# A Nanobody on the Helical Face of Protein S100

Near the C-terminal end of the target, a phenylalanine on a helix offers a broad aromatic surface, and much of the binder gathers around it. The target is Protein S100 from the golden hamster, a member of a family of small calcium-binding proteins. The binder is a nanobody, numbered here sequentially along its chain. Every structure and every binding outcome below is computed from a modelled interface, not measured in a laboratory.

Target, Protein S100: METPLEKALTTMVTTFHKYSGREGSKLTLSRKELKELIKAELSLAEKMKDSSIDNLMKSLDKNSDQEIDFKEYSVFLTTLCMAYNDFFLEDNK
Starting nanobody: EVQLVESGGGLVQAGGSLRLSCAASGFTSDILLMTWYRQAPGKEREWVAAILFDGLIRYADSVKGRFTISRDNSKNTVYLQMNSLKPEDTAVYYCNVKELRIGGPPVEYWGQGTQVTVSS

Folding the sequences together gives this model.
């Protein structure tokens, strides 16, 4: 039986592969695929301009090959988690 | 370069209202946590209200129901609408932005503060 946390982890993985298989390498997200993932799966799209997505891509793409591998995608999701964590902890500081 | 420009402070009678603004510019990330703090003379800085990049909002119990935080994405500006002001709301109000960067350390920015004085 899959626990809620295990489901969250598998959802992160399946979401990556849902988009990475569309063009180019199946093991990475292109700029277009990343933009599609963000717009479809995260509430960020209404808060982000296209130029902000380009800047996000540059931040994630450490080897400058214009592709985002699963490790870089995982760092992005972790960054979002840290933002939520900071938000919930503000009044405990 | 990141800049925070606060405005809207002043002197107001108890029961009155003020609207604080914090115009923010120069960020390279849209993953922002924007927060208002306040500090009264002789007291430690107090968290007041926060708005997260996805629109989630939280308030300190002491201001809940009287203060409203909001954000105008088109102007990249955060507001604090302060209604039903009390003398105990007298403080310097600070805008704080935490920019959460991917692949680097998070960066925190503070405004210079704007004075709010509520007379009885």

That phenylalanine is Phe87. In the starting model, the binder's Leu33, Ala50, Leu52, Leu56 and Arg58 all contact it. Beside it, the target's Tyr84 and Ala83 meet the CDR2 residues Leu52 and Phe53. Farther along, the binder's Ile102 reaches a hydrophobic patch that includes the target's Leu56, Leu60 and Phe76. Acidic target residues, Asp86, Glu90 and Asp91, border the site, where the binder places Lys98 and Arg58.

The starting design is the first baseline. A variant replaces it only if its predicted binding improves; otherwise the baseline stands.

## Tyr84 and Ala83

The predicted outcome for aspartate 54 to isoleucine together with glycine 103 to asparagine, with the starting design as the point of comparison, is a loss. In the baseline, Asp54 in CDR2 packs against the target's Tyr84 and hydrogen-bonds to it, while Gly103 in CDR3 only grazes Val75. The model does not settle on a placement for either new side chain. Isoleucine's side chain cannot hydrogen-bond, which may contribute, but the two mutations are not separated.

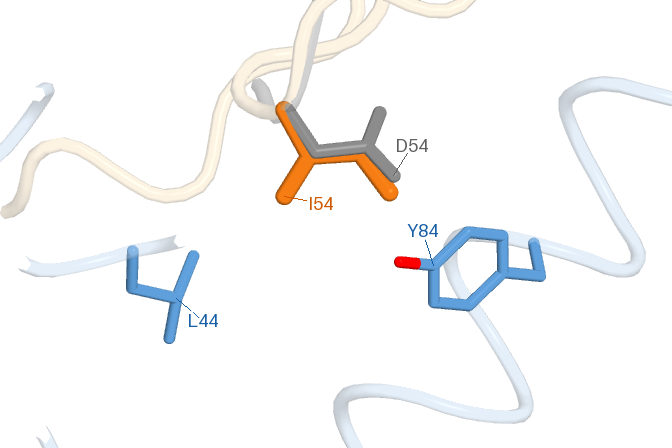
Aspartate 54 to isoleucine, laid onto the earlier design's pose near Leu44 and Tyr84; the old side chain is gray, the new one orange and the target blue. Throughout, dashed lines are the polar contacts of just the one model drawn; the discussion ignores those that don't recur across predictions.

With leucine 100 to methionine in place, predicted binding rises, and this variant becomes the baseline. Leu100, in CDR3, rests on the target's Ala83; Met100 keeps that contact and adds Asp86. Elsewhere, Leu33 and Tyr37 lose their contacts with Glu90. A plausible reason for the gain is that methionine's longer nonpolar chain covers more of the helix.

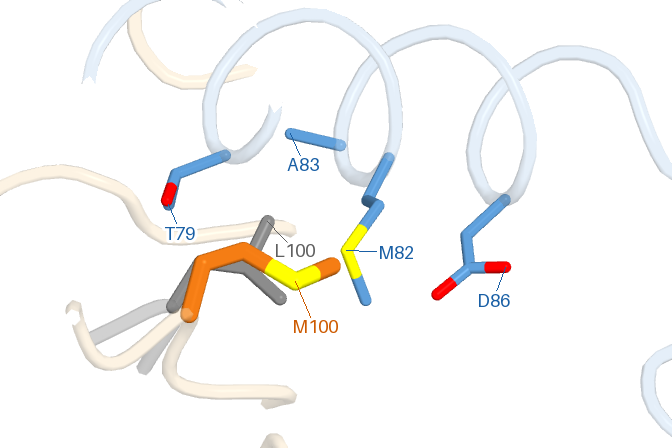
Leucine 100 to methionine, beside Thr79, Met82, Ala83 and Asp86 of the target.

## The first loop and the end of the helix

The aspartate 30 to proline variant shows improved predicted binding to the target and is carried forward. Asp30, in CDR1, hydrogen-bonds to the target's Ser52; Pro30 gives that up and only brushes Leu44. Nearby, the binder's Leu32 now packs against Leu80 and Ala83, and Arg58 hydrogen-bonds to the backbone of Leu89. Contacts from Ile31, Trp47 and Phe53 are lost in exchange. The gain may come from the new nonpolar contacts of Leu32, since proline itself does little.

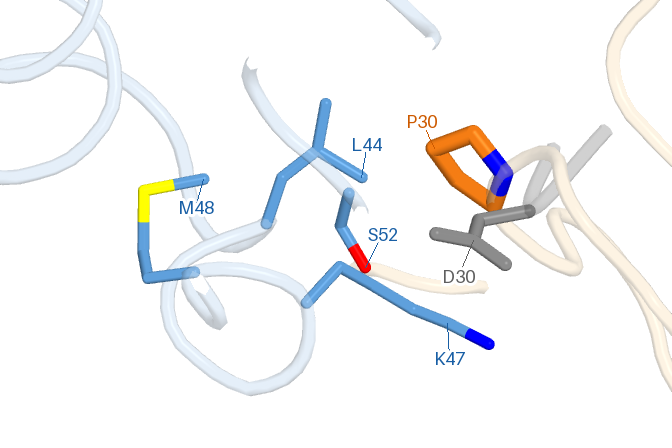
Aspartate 30 to proline, near Leu44, Lys47, Met48 and Ser52 of the target.

Arginine 58 to isoleucine versus the baseline: predicted to be weaker. Arg58, in CDR2, packs on the target's Phe87 and hydrogen-bonds to the backbone of Phe87 and Leu89. Ile58 still packs on Phe87, but both hydrogen bonds disappear. The likely cost is polar: isoleucine keeps the greasy contact and has no side-chain group to replace the bonds.

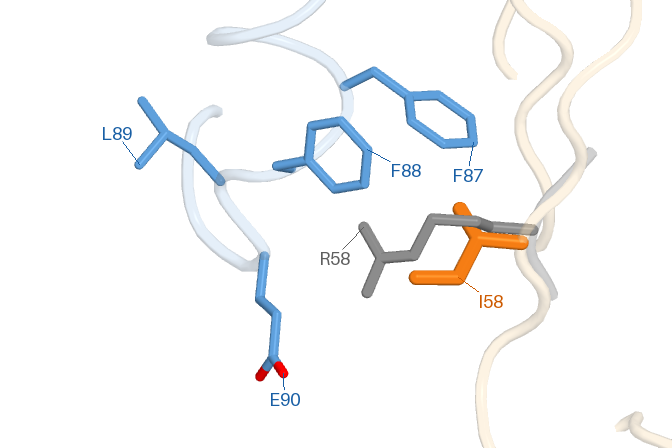
Arginine 58 to isoleucine, alongside Phe87, Phe88, Leu89 and Glu90 of the target.

## CDR2 against Phe87

Isoleucine 57 to leucine, when compared with the baseline, produces equivalent predicted binding. Residue 57 lies in CDR2 and touches the target's Phe87 only lightly, before and after. Arg58 trades its hydrogen bond at Leu89 for packing on Phe88. The two side chains are similar in size and greasiness, which probably explains the small effect.

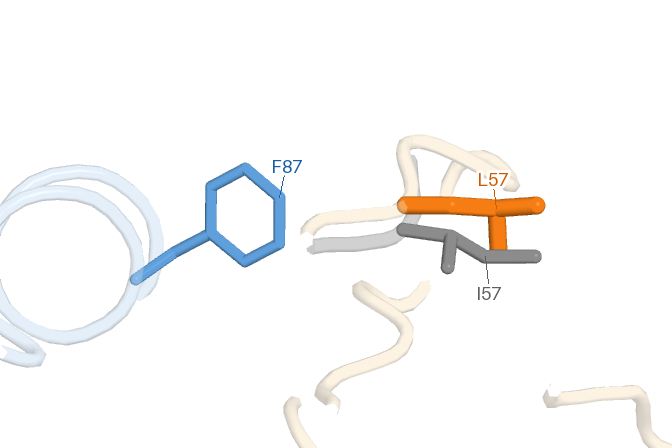
Isoleucine 57 to leucine, next to Phe87 of the target.

The predicted outcome for alanine 50 to proline, set against the baseline, is a wash. Both residues pack on the target's Phe87 from CDR2, though the proline variant loses Arg58's hydrogen bond to the backbone of Leu89. The preserved contact with Phe87 may be what matters most here.

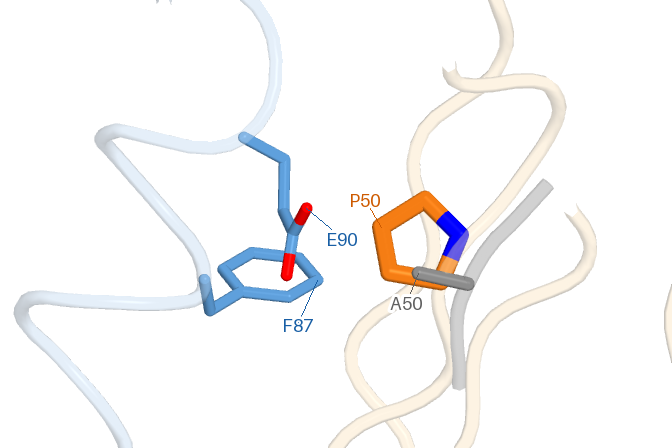
Alanine 50 to proline, with Phe87 and Glu90 of the target.

With proline 30 to leucine and leucine 52 to tyrosine in place, predicted binding falls sharply. Pro30 barely meets the target's Leu44, but Leu52 in CDR2 packs on Ala83, Tyr84 and Phe87. Neither replacement is placed with confidence. Tyrosine is larger than leucine and may not fit this crowded spot, though the pair leaves the blame unassigned.

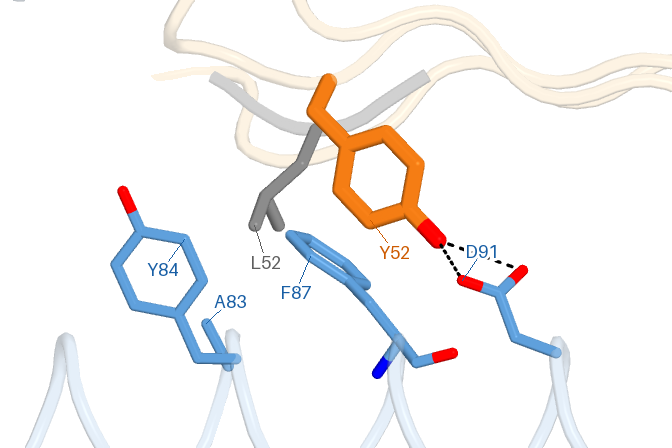
Leucine 52 to tyrosine, amid Ala83, Tyr84, Phe87 and Asp91 of the target.

The arginine 58 to serine variant shows unchanged predicted binding to the target. Ser58 loses the backbone hydrogen bonds of Arg58, but keeps contact with Phe87 and gains both packing and a hydrogen bond at Asp91. Pro30 also packs on Leu44, while Tyr37 and Trp47 regain contact with Glu90. Serine, unlike isoleucine, can still hydrogen-bond, which may be why it is tolerated.

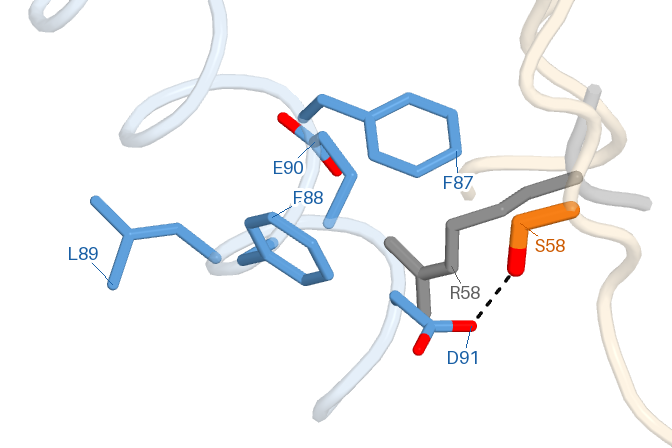
Arginine 58 to serine, with Phe87, Phe88, Leu89, Glu90 and Asp91 of the target.

## From Asp86 to the hydrophobic patch

Leucine 33 to histidine plus leucine 52 to isoleucine, versus the baseline: predicted to be weaker. In CDR1, His33 keeps the contacts of Leu33 with the target's Asp86 and Phe87 and adds a hydrogen bond to the backbone of Ala83. In CDR2, Ile52 keeps Tyr84 and Phe87 but loses Ala83. Contacts from Leu32 to Leu80 and from Arg58 to Leu89 also go. The lost nonpolar contacts may outweigh the new bond, but the two mutations cannot be told apart.

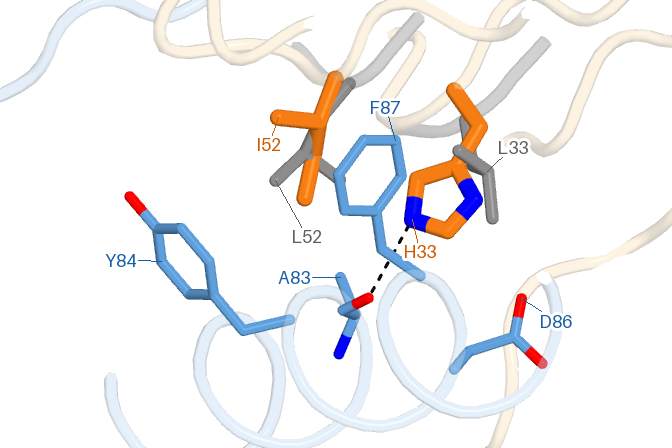
Leucine 33 to histidine and leucine 52 to isoleucine, around Ala83, Tyr84, Asp86 and Phe87 of the target.

Isoleucine 102 to aspartate, when compared with the baseline, produces looser predicted binding. Ile102, in CDR3, packs on the target's Leu56, Ser59, Leu60, Phe76 and Thr79. Asp102 retains only Ser59 from that set and forms a salt bridge with Lys62. One new ion pair probably does not repay the loss of so much nonpolar contact.

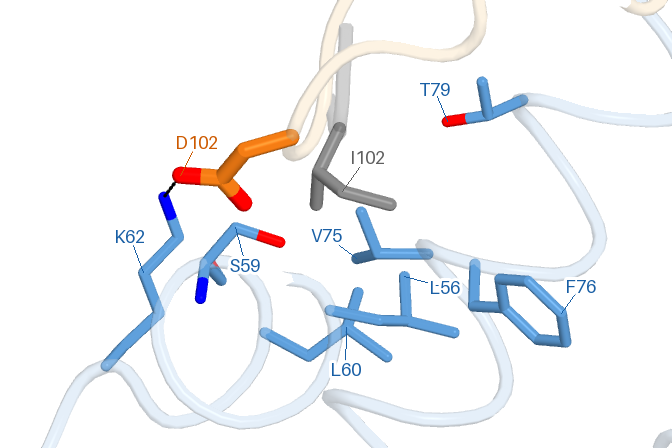
Isoleucine 102 to aspartate, among Leu56, Ser59, Leu60, Lys62, Val75, Phe76 and Thr79 of the target.

The predicted outcome for proline 30 to tryptophan with isoleucine 31 to tyrosine, relative to the baseline, is a large loss. Both residues sit in CDR1 and touch the target only lightly at first. Trp30 packs on Leu44, Met48 and Ser52, and Tyr31 on Leu56, Phe76 and Leu80. More contacts, then, accompany weaker predicted binding, and the contacts do not explain why. Perhaps two such bulky rings strain the loop.

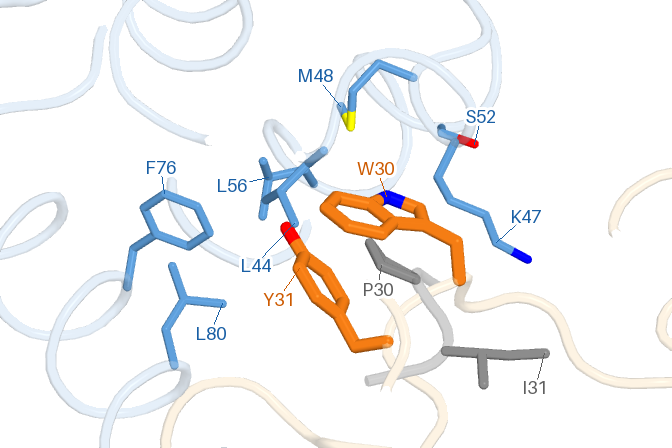
Proline 30 to tryptophan and isoleucine 31 to tyrosine, near Leu44, Lys47, Met48, Ser52, Leu56, Phe76 and Leu80 of the target.

## The edge of CDR2 and Leu33

With isoleucine 57 to threonine in place, predicted binding stays level. Thr57 grazes the target's Phe87 just as Ile57 does. Trp47 gains packing on Glu90, while Arg58 loses its hydrogen bond at Leu89. The light contact suggests that polarity matters little at this edge.

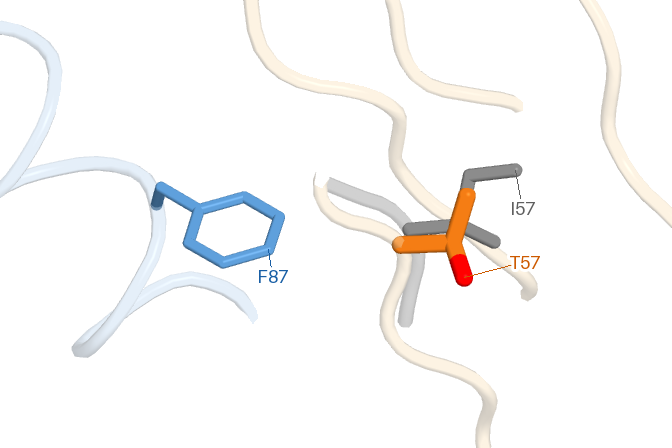
Isoleucine 57 to threonine, next to Phe87 of the target.

The proline 30 to aspartate and arginine 58 to methionine variant shows markedly reduced predicted binding to the target. Asp30 only brushes Met48. Met58 packs on Phe87, Glu90 and Asp91 but loses Arg58's backbone hydrogen bonds, despite new contacts from Tyr37, Trp47 and Leu56. Replacing a positive charge near acidic residues with a nonpolar chain may hurt, but aspartate 30 could share the cost.

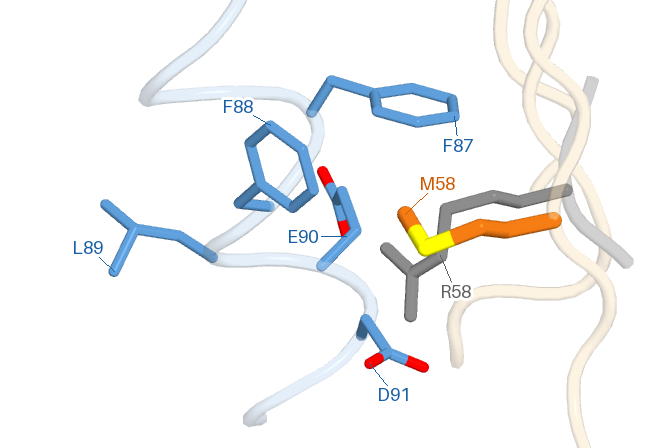
Arginine 58 to methionine, with Phe87, Phe88, Leu89, Glu90 and Asp91 of the target.

Leucine 33 to threonine versus the baseline: predicted to be equivalent. Leu33 packs on the target's Asp86 and Phe87; the smaller Thr33 only skims Phe87. Leu32, Arg58 and Lys98 each lose a contact, the last a salt bridge with Asp86. New contacts from Tyr37 and Trp47 to Glu90, and from Leu56 to Tyr84, may make up the difference.

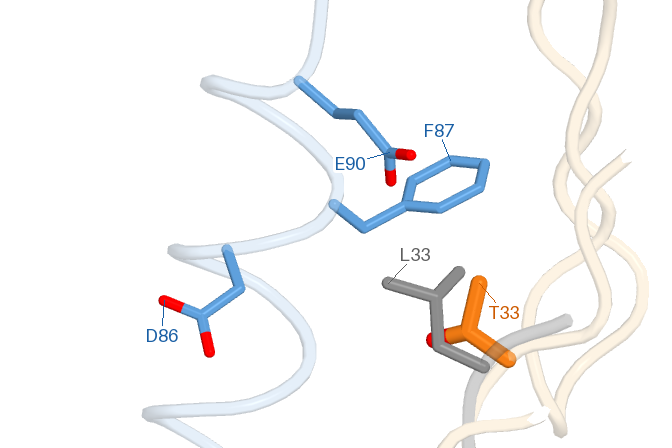
Leucine 33 to threonine, facing Asp86, Phe87 and Glu90 of the target.

## Phe53, the loop tips and Asp86

Leucine 52 to aspartate together with aspartate 54 to asparagine, when compared with the baseline, produces far looser predicted binding. Leu52 packs on the target's Ala83, Tyr84 and Phe87, while Asp54 packs on and hydrogen-bonds to Tyr84. Neither new residue has a confident placement. A charge at position 52 likely suits these nonpolar surroundings poorly, though asparagine 54 may also contribute.

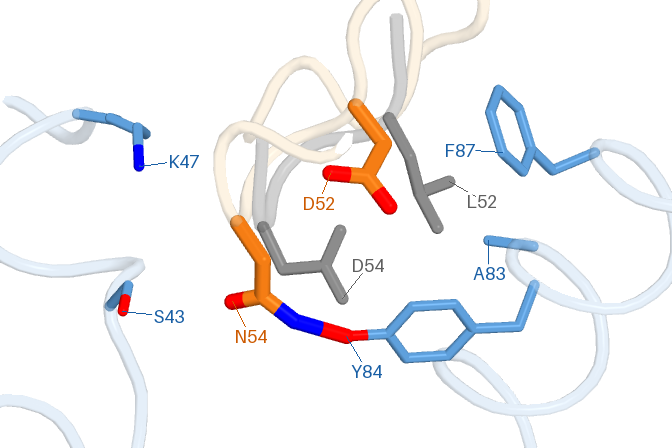
Leucine 52 to aspartate and aspartate 54 to asparagine, near Ser43, Lys47, Ala83, Tyr84 and Phe87 of the target.

The predicted outcome for phenylalanine 53 to alanine, judged against the baseline, is a large loss. Phe53, in CDR2, packs on the target's Leu44, Leu80 and Tyr84; Ala53 merely skims Ser43 and Leu44. Leu52 also loses Ala83. New packing by Trp47 and Pro106 does not compensate. Because this mutation stands alone, the loss traces to it, probably through the missing aromatic bulk.

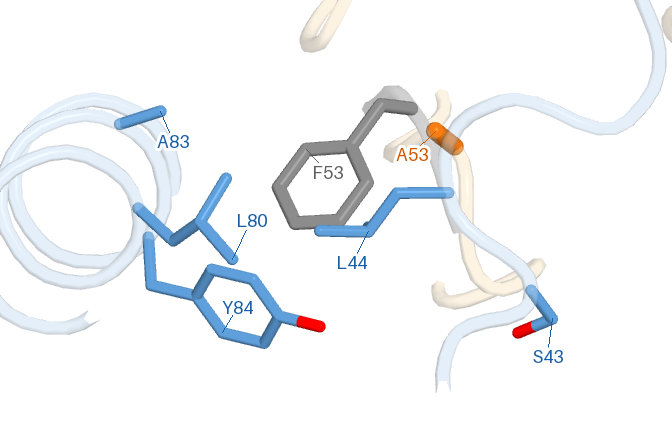
Phenylalanine 53 to alanine, near Ser43, Leu44, Leu80, Ala83 and Tyr84 of the target.

With serine 29 to leucine and proline 106 to leucine in place, predicted binding rises, and the variant becomes the baseline. Ser29, in CDR1, has no steady contact with the target; Leu29 packs on Asn55 and Leu56. In CDR3, Pro106 lightly touches Met82 and Asp86, while Leu106 packs on Ala83. Hydrogen bonds from Arg58 to Leu89 and from the backbone of Gly103 to Thr79 are lost. The added nonpolar contact probably helps, but the share of each leucine is unknown.

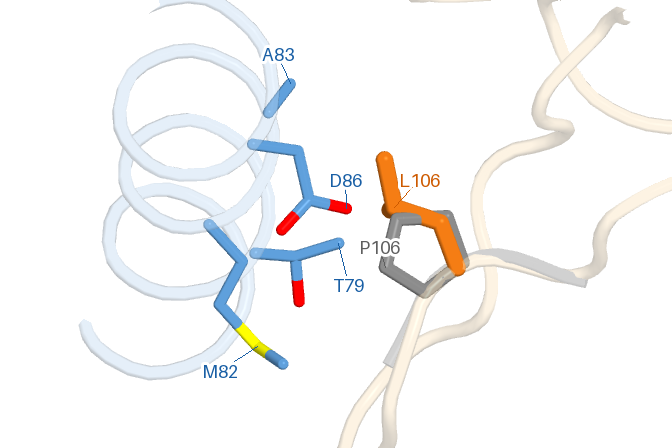
Proline 106 to leucine, beside Thr79, Met82, Ala83 and Asp86 of the target.

The leucine 33 to arginine variant shows reduced predicted binding to the target. Arg33 keeps Phe87, hydrogen-bonds to the backbone of Asp86 and forms a salt bridge with Glu90. Meanwhile, Arg58 loses its hydrogen bonds to the backbone of Phe87 and Phe88. The new arginine may gain its polar contacts at the expense of the one already there.

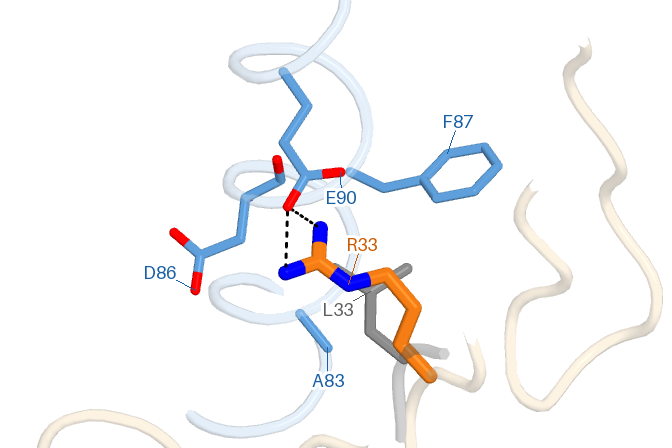
Leucine 33 to arginine, among Ala83, Asp86, Phe87 and Glu90 of the target.

## What this target wants from a binder

The overall best design carries serine 29 to leucine, aspartate 30 to proline, leucine 100 to methionine and proline 106 to leucine. Its predicted binding is far better than the starting design's, with moderate confidence in the modelled interface.

Final nanobody: EVQLVESGGGLVQAGGSLRLSCAASGFTLPILLMTWYRQAPGKEREWVAAILFDGLIRYADSVKGRFTISRDNSKNTVYLQMNSLKPEDTAVYYCNVKEMRIGGPLVEYWGQGTQVTVSS

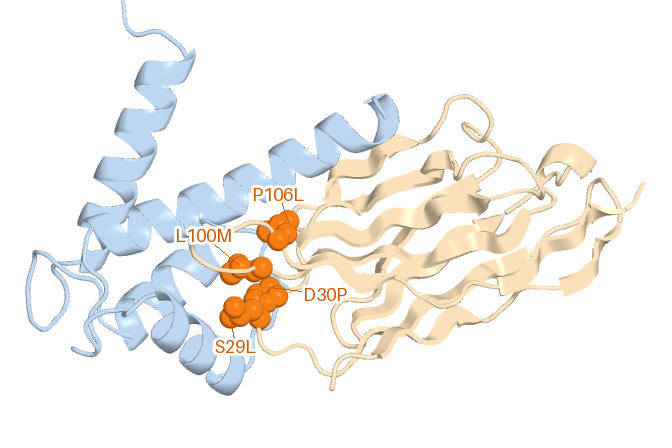
The whole final complex, with the target in pale blue, the binder in pale orange and the side chains that differ from the start as orange spheres.

The predictions favor a nonpolar core facing Phe87, Tyr84 and Ala83. Phenylalanine 53 is the clearest requirement: cutting it to alanine alone is costly. Leucine looks best at position 52, where tyrosine, isoleucine and aspartate all appear in weaker variants, though always with a partner mutation. Isoleucine 102 should stay nonpolar to cover the patch around Leu60 and Phe76.

Around this core, the predictions favor methionine at 100 and proline over aspartate at 30. Leucines at 29 and 106 help as a pair. Aspartate 54 is worth keeping for Tyr84, although both of its replacements were tested in company.

Near the acidic end of the helix, position 58 favors a side chain that can hydrogen-bond: arginine and serine rank alike, while isoleucine is weaker. Position 33 accepts leucine or threonine, but arginine is weaker despite its new ion pair. Positions 50 and 57 tolerate the changes tried.

What to avoid, on these predictions, is charge in the nonpolar patch, loss of aromatic bulk at 53, and the paired large rings at 30 and 31. A longer list of contacts does not by itself promise stronger predicted binding.